# Designing a minibinder against a GNAT acetyltransferase

How does a small helical protein bind a surface where charges of both signs lie beside small nonpolar side chains? Covering nonpolar groups is generally favorable, while taking water away from a charge is costly unless it finds a partner. This is the problem posed by a site on a GNAT superfamily N-acetyltransferase from Streptosporangiaceae.

Target sequence: MKIRRATVEDAPLIADLNRHVHALHVANRPDLYRQDPPLQDLAAGYADRLGRDDAVAFVAELDDGDAVGYALAVIAHKDETTLFRRDSAIGLRQLAVDPRATRCGVATGLLDAVRDAGRAAGRRRFVTEVWDFNVEARAFYEAAGFVPMTHALEQPL

Starting binder, 92 residues: SAEELLEEVKKYIRKGDDMEKAKELLRELVEELAGDPEKLREALKKVEIALDVFIESKRANLRIFGGSPKEVQKIEREFKRVLRRYREEYLS

Modelled complex:
């Protein structure tokens, strides 16, 4: 398995790989996620994300060159304000792995690459968000050393 | 060309430091495509996708670092109002 840096040219590939995590989101929150977004529109959105100067992304490839996962992250900082101290982070925005390649260390490899990029950029912390319903991802991040930072709560009206 | 104008609009949206210039270039793009409703419809969709990505990035940073969402909300509301007006005026 090889982890390589992604470029804007990977946007269609990443849009296709996104469908694995998108399917989970639709299954659990059909009230929030569109069922069949056009792949061309998804790819356009990923091209825009990847074209940002603060974007860091990786693609995981099996030994045969088959792409089976990606991670999209953002290197970020905040200058001091009236209420907040200066801060810096690498934020993992998305991590998706083809179900055929689960248990192959792909997710761990992608996470490690993002962590290393955050360290190389001198970031103070590594931040991500995960849906409460995604028990597997929550367990993965906990095992990787993440702890809860905040809780987003909702109730029906 | 329309293709070049579209890329310039998206570029200014991604930078986010001069949304008035992005709106100016958008007006030029709309005028260039006024005679071709299908191409105009697609161009406005691509501009909105780029705007949504920018807003998503800004909101994600607010979740990481805290802060007021007011400026981001204003940018989103005003730019989407402009897109809506062009759709209504040219695409009915």
């Amino acid at each position: 398995m090889k982890i390589r840096r992604a470029t804007v040219e990977d946007a269609p590939l990443i849009a296709d790989l996104n469908r694995h995590v998108h399917a989970l989101h639709v299954a659990n929150r059909p009230d929030l996620y569109r069922q069949d977004p056009p792949l061309q529109d998804l790819a356009a959105g990923y091209a825009d994300r990847l074209g940002r100067d603060d974007a860091v992304a990786f693609v995981a490839e099996l030994d045969d060159g088959d792409a089976v996962g990606y991670a999209l992250a953002v290197i970020a900082h905040k200058d001091e304000t009236t209420l907040f101290r200066r801060d810096s982070a690498i934020g993992l925005r998305q991590l998706a792995v083809d179900p055929r390649a689960t248990r192959c260390g792909v997710a761990t490899g992608l996470l490690d690459a993002v962590r290393d990029a955050g360290r190389a950029a001198g970031r103070r912390r590594f931040v991500t968000e995960v849906w409460d319903f995604n028990v597997e991802a929550r367990a993965f991040y906990e095992a990787a050393g993440f702890v809860p930072m905040t809780h987003a709560l909702e109730q029906p009206l | 060309s329309a293709e070049e104008l579209l890329e310039e609009v998206k570029k200014y949206i991604r930078k986010g430091d001069d949304m008035e210039k992005a709106k100016e270039l958008l007006r030029e793009l709309v005028e260039e495509l006024a005679g071709d409703p299908e191409k105009l419809r697609e161009a406005l969709k691509k501009v909105e996708i780029a705007l949504d990505v920018f807003i998503e990035s800004k909101r994600a940073n607010l979740r990481i670092f805290g802060g007021s969402p007011k400026e981001v909300q204003k940018i989103e509301r005003e730019f989407k109002r402009v897109l809506r007006r062009y759709r209504e005026e040219y695409l009915s």

The binder's third helix runs across a target helix bearing D41, D48 and R49, then over strands bearing A76, R93 and V127. Each variant is made from the best design so far, the baseline, and compared with it. All structures and changes in binding described here come from computation, not experiment.

## The loop after helix 3

The first variant is G67->Y, at a binder loop glycine that grazes target F84. Predicted affinity falls sharply, and glycine stays. No reliable bound arrangement emerges, so contacts cannot explain the loss. The loop may need a backbone shape that glycine adopts easily, or may lack room for a ring.

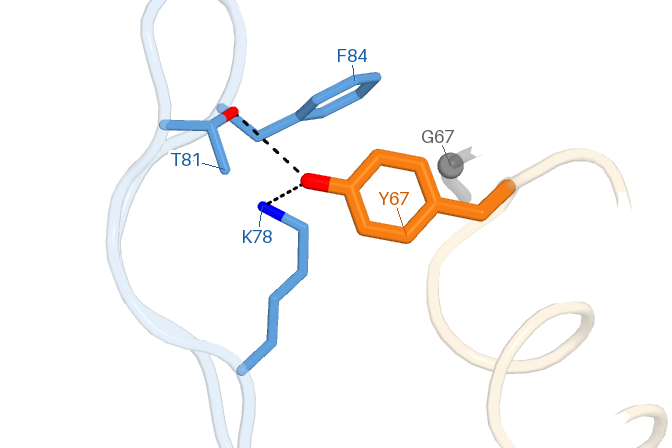
G67->Y near target K78, T81 and F84, with the old side chain in gray, the new in orange and target residues in blue. Throughout, dashed lines are the polar contacts of just the one model drawn; the text follows the consensus of the predictions, so the two can differ.

## Helix 3 across the target's helix and strands

K58->E/A60->F changes a lysine with no lasting target contact and an alanine resting against target R93. The predicted effect is positive, and both substitutions enter the baseline. Binder F60 spreads over target V74, G91, R93 and E129, while E58 only brushes target R52. The ring plausibly covers strand surface that alanine cannot reach, though this variant alone does not separate the two changes.

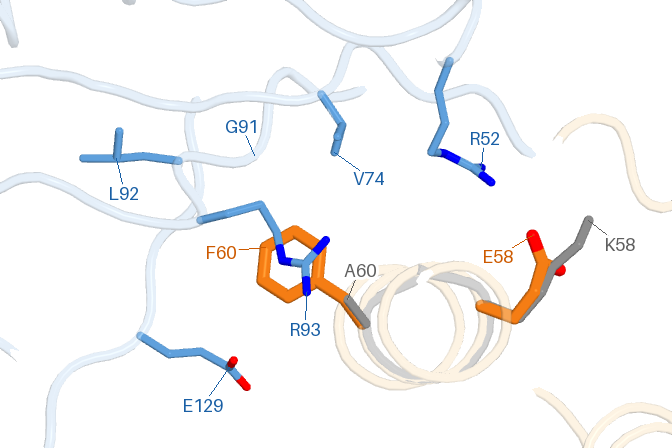
K58->E/A60->F with target R52, V74, G91, L92, R93 and E129.

I49->R replaces an isoleucine lying against D41 and A44 of the target helix. Predicted affinity falls, so isoleucine is retained. The arginine forms a salt bridge with target D41 and touches A44, G45 and D48, but binder R14, K45 and V53 each lose some packing. The new ion pair apparently does not repay the disturbed fit.

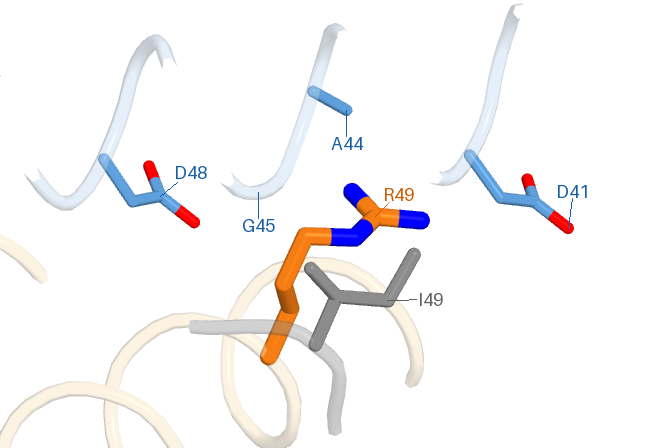
I49->R beside target D41, A44, G45 and D48.

In E58->K/E78->D, the glutamate brushing target R52 reverts to lysine, and a helix 4 glutamate with no stable target contact is shortened. The predicted effect is neutral, and the baseline stands. Neither new residue engages the target. Since binder E58 seems dispensable here, F60 probably accounts for the earlier gain.

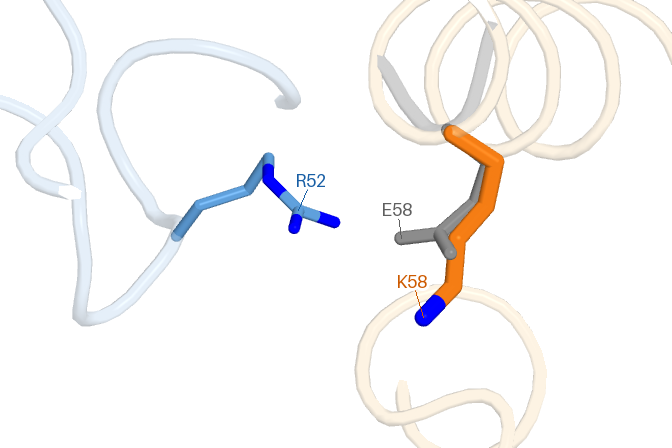
E58->K near target R52.

I49->V/F65->M alters the isoleucine on target D41 and A44, along with a phenylalanine spanning target A76, H77, K78, D87, S88 and A89. The predicted effect is negative, and neither change is kept. Valine only skims the target helix, and methionine retains the ring's partners except A89. Either loss of packing could be responsible.

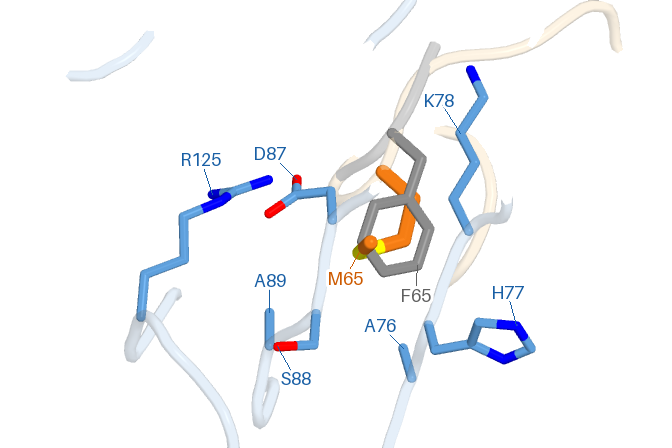
F65->M among target A76, H77, K78, D87, S88, A89 and R125.

K45->D/F60->D replaces a lysine paired with target D41 and the ring covering target V74, G91, R93 and E129. Predicted affinity falls steeply, leaving the baseline as it is. Binder D45 has no lasting partner, and D60 holds only target R93, through a salt bridge. Lost nonpolar coverage and a broken ion pair may both contribute.

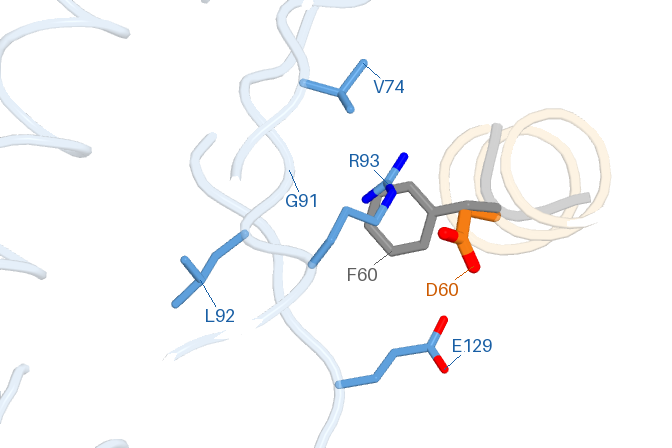
F60->D with target V74, G91, L92, R93 and E129.

## Helix 1 and positions outside the contact surface

R14->D reverses the charge of a helix 1 arginine that pairs with target D48, lies against G51 and R52, and makes a backbone hydrogen bond with R52. Predicted affinity is about the same, and arginine stays. The aspartate forms a salt bridge with target R52 instead. With both signs available nearby, this edge seems able to accommodate either charge.

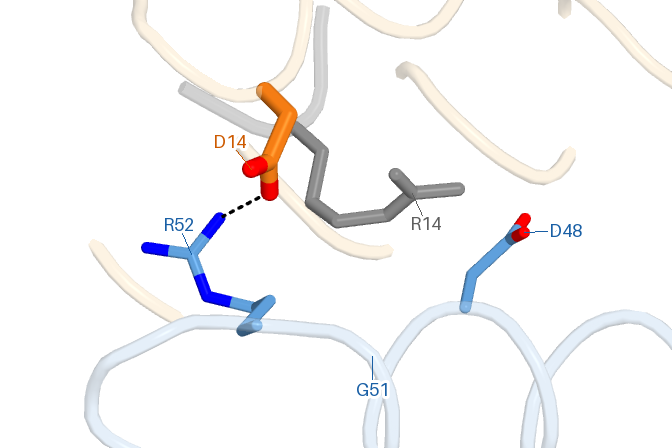
R14->D beside target D48, G51 and R52.

D52->N neutralizes a helix 3 aspartate that makes no persistent target contact. Predicted affinity rises, and N52 joins the baseline. The asparagine has no persistent contact either, so direct interactions do not explain the gain. Weaker long-range repulsion from the target's acidic residues is one possibility.

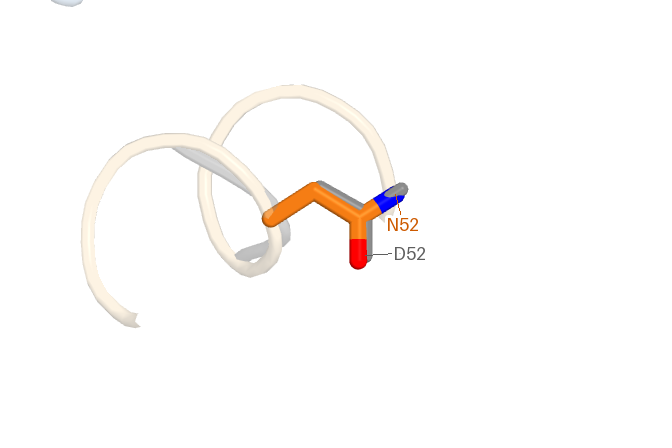
D52->N, with no target residue close enough to draw.

S1->G changes the binder's first residue, which has no regular partner on the target. The predicted effect is negligible, and serine remains. Glycine is equally uninvolved, as might be expected at a free chain end.

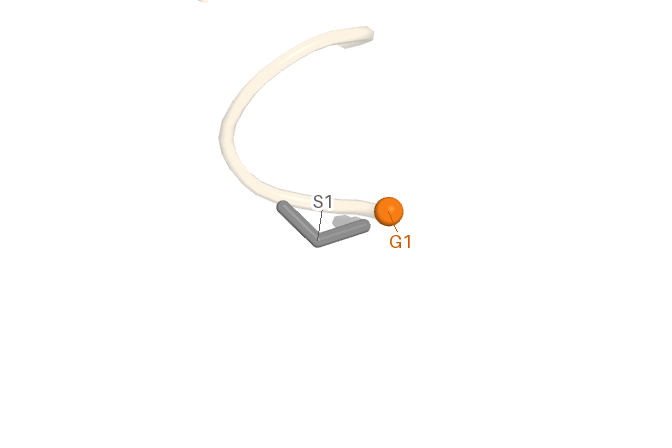
S1->G, with no target residue near enough to show.

## Along helix 3, from its start to the strand contacts

F60->D now appears alone, replacing the ring on target V74, G91, R93 and E129. The predicted effect is strongly negative, so phenylalanine is kept. Aspartate again forms a salt bridge with target R93 and gives up the other partners. The likely lesson is that an opposite charge cannot replace broad packing here, particularly when a carboxylate must shed water to fit.

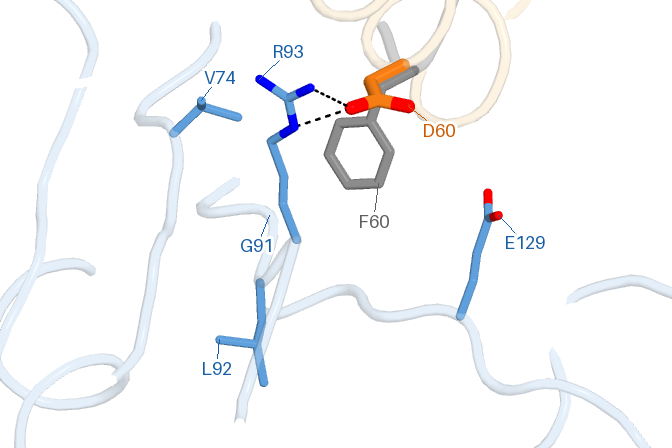
F60->D facing target V74, G91, L92, R93 and E129.

E42->F/K46->R changes two residues early in helix 3, neither in lasting contact with the target. Predicted affinity rises, and both are carried forward. Binder R46 settles against target A44 and F42 grazes target Q40, although binder R14 loses its salt bridge to target D48. Extending the interface along the target helix may help, but the credit cannot be divided.

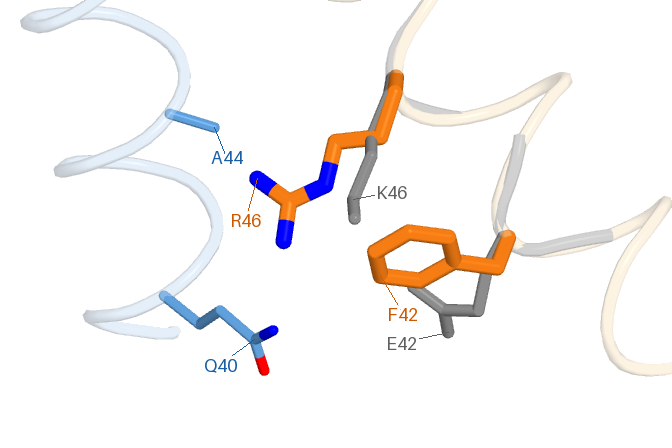
E42->F/K46->R near target Q40 and A44.

R14->D/R63->E reverses two binder charges. R14 packs and hydrogen bonds with target G51 and R52, while R63 pairs with target E129 and sits near the like charge of target R93. There is a large fall in predicted affinity, and the variant is dropped. Binder D14 again pairs with target R52, but E63 now faces the negative target E129. Because R14->D alone is neutral on an earlier baseline, turning attraction into repulsion at position 63 is the likelier cause.

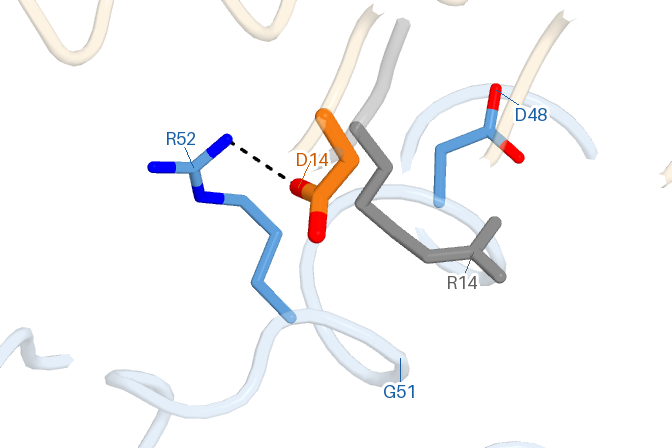
R14->D with target D48, G51 and R52.

E56->Q/I64->D replaces a glutamate bridging target R49 and R93, and an isoleucine that rests on target V127 and makes a backbone hydrogen bond with target R125. The predicted effect is strongly negative, and both original residues stay. The complex cannot be modelled with confidence, so there are no new contacts to interpret. Removing salt bridges and placing a charge against valine are both plausible costs.

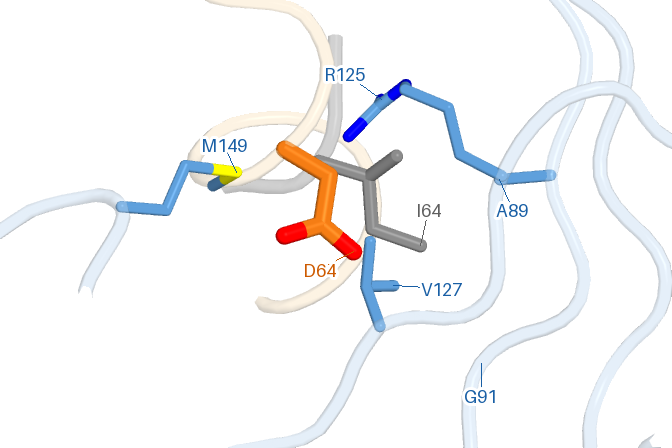
I64->D near target A89, G91, R125, V127 and M149.

N61->V changes an asparagine that only lightly meets target A76. Predicted affinity rises, making this the baseline. Valine packs against that alanine, and binder E58 gains a salt bridge to target R52 as binder R14 loses its backbone hydrogen bond there. A small hydrocarbon side chain probably suits alanine's methyl group better than a polar amide does.

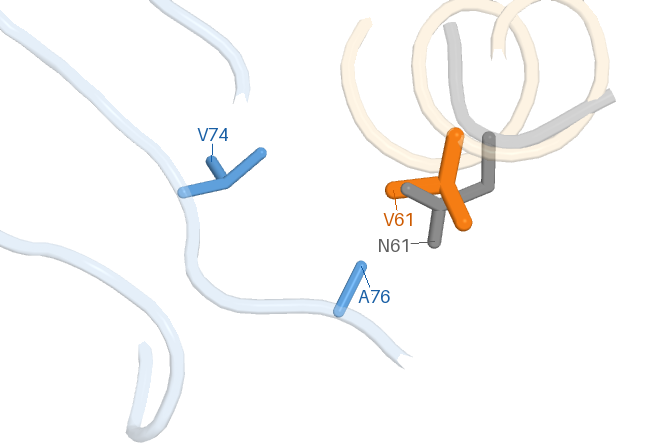
N61->V beside target V74 and A76.

F60->V/I64->M alters the ring on target V74, G91, R93 and E129, and the isoleucine contacting target V127 and R125. Predicted affinity falls, and neither substitution is adopted. Binder V60 reaches only target R93, while M64 keeps the backbone hydrogen bond but trades target V127 for A89 and G91. Reduced coverage at position 60 would fit the results with alanine and aspartate, though the methionine may also matter.

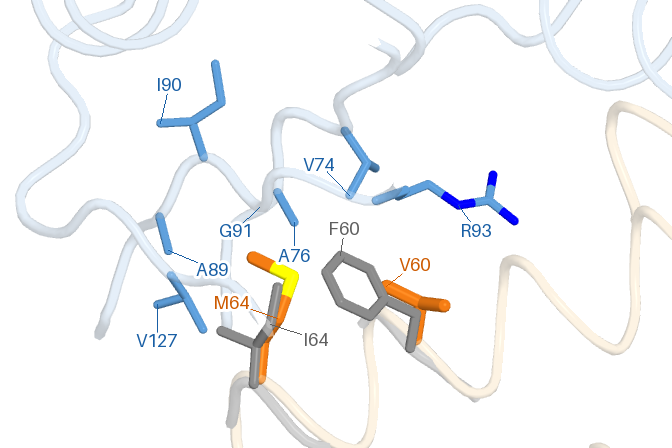
F60->V/I64->M among target V74, A76, A89, G91, R93 and V127.

## The interface as a whole

The best design carries E42->F/K46->R/D52->N/K58->E/A60->F/N61->V. Its predicted affinity is far above that of the start, and its interface is modelled with confidence.

Final sequence: SAEELLEEVKKYIRKGDDMEKAKELLRELVEELAGDPEKLRFALKRVEIALNVFIESERFVLRIFGGSPKEVQKIEREFKRVLRRYREEYLS

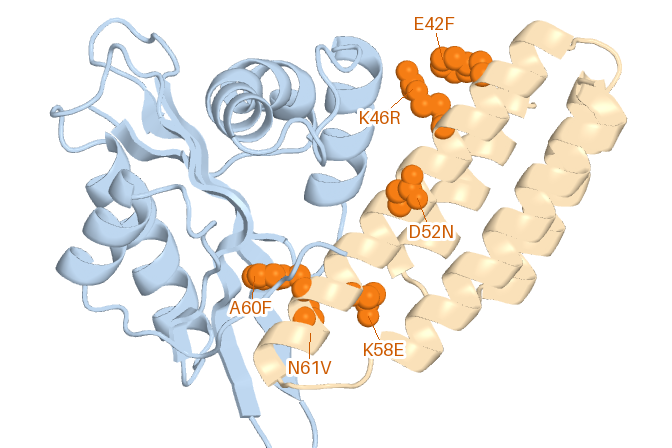
The final complex, with the target in pale blue, the binder in pale orange and side chains that differ from the start as orange spheres.

The predictions favor an interface carried by binder helix 3, with nonpolar side chains over the target's strands. That means a large ring at position 60, valine at 61 against target A76, and retention of I64 and F65, although those two are changed only alongside other positions. Along the target helix, binder I49 and V53 supply the packing. The F42/R46 pair is favored at the near end, as is neutral N52 despite its lack of a direct partner.

Around this packing, the modelled charges are complementary: binder K10 meets target D48, K45 meets target D41, E56 meets target R49, E58 meets target R52, and R63 meets target E129. Binder positions 14 and 58 appear to tolerate either sign, at least on an earlier baseline. The predictions argue against tyrosine in place of loop G67, a small or acidic residue at 60, and probably an acid at 63. They also discourage trading well-fitted nonpolar packing for a salt bridge, which lowers predicted affinity at both 49 and 60.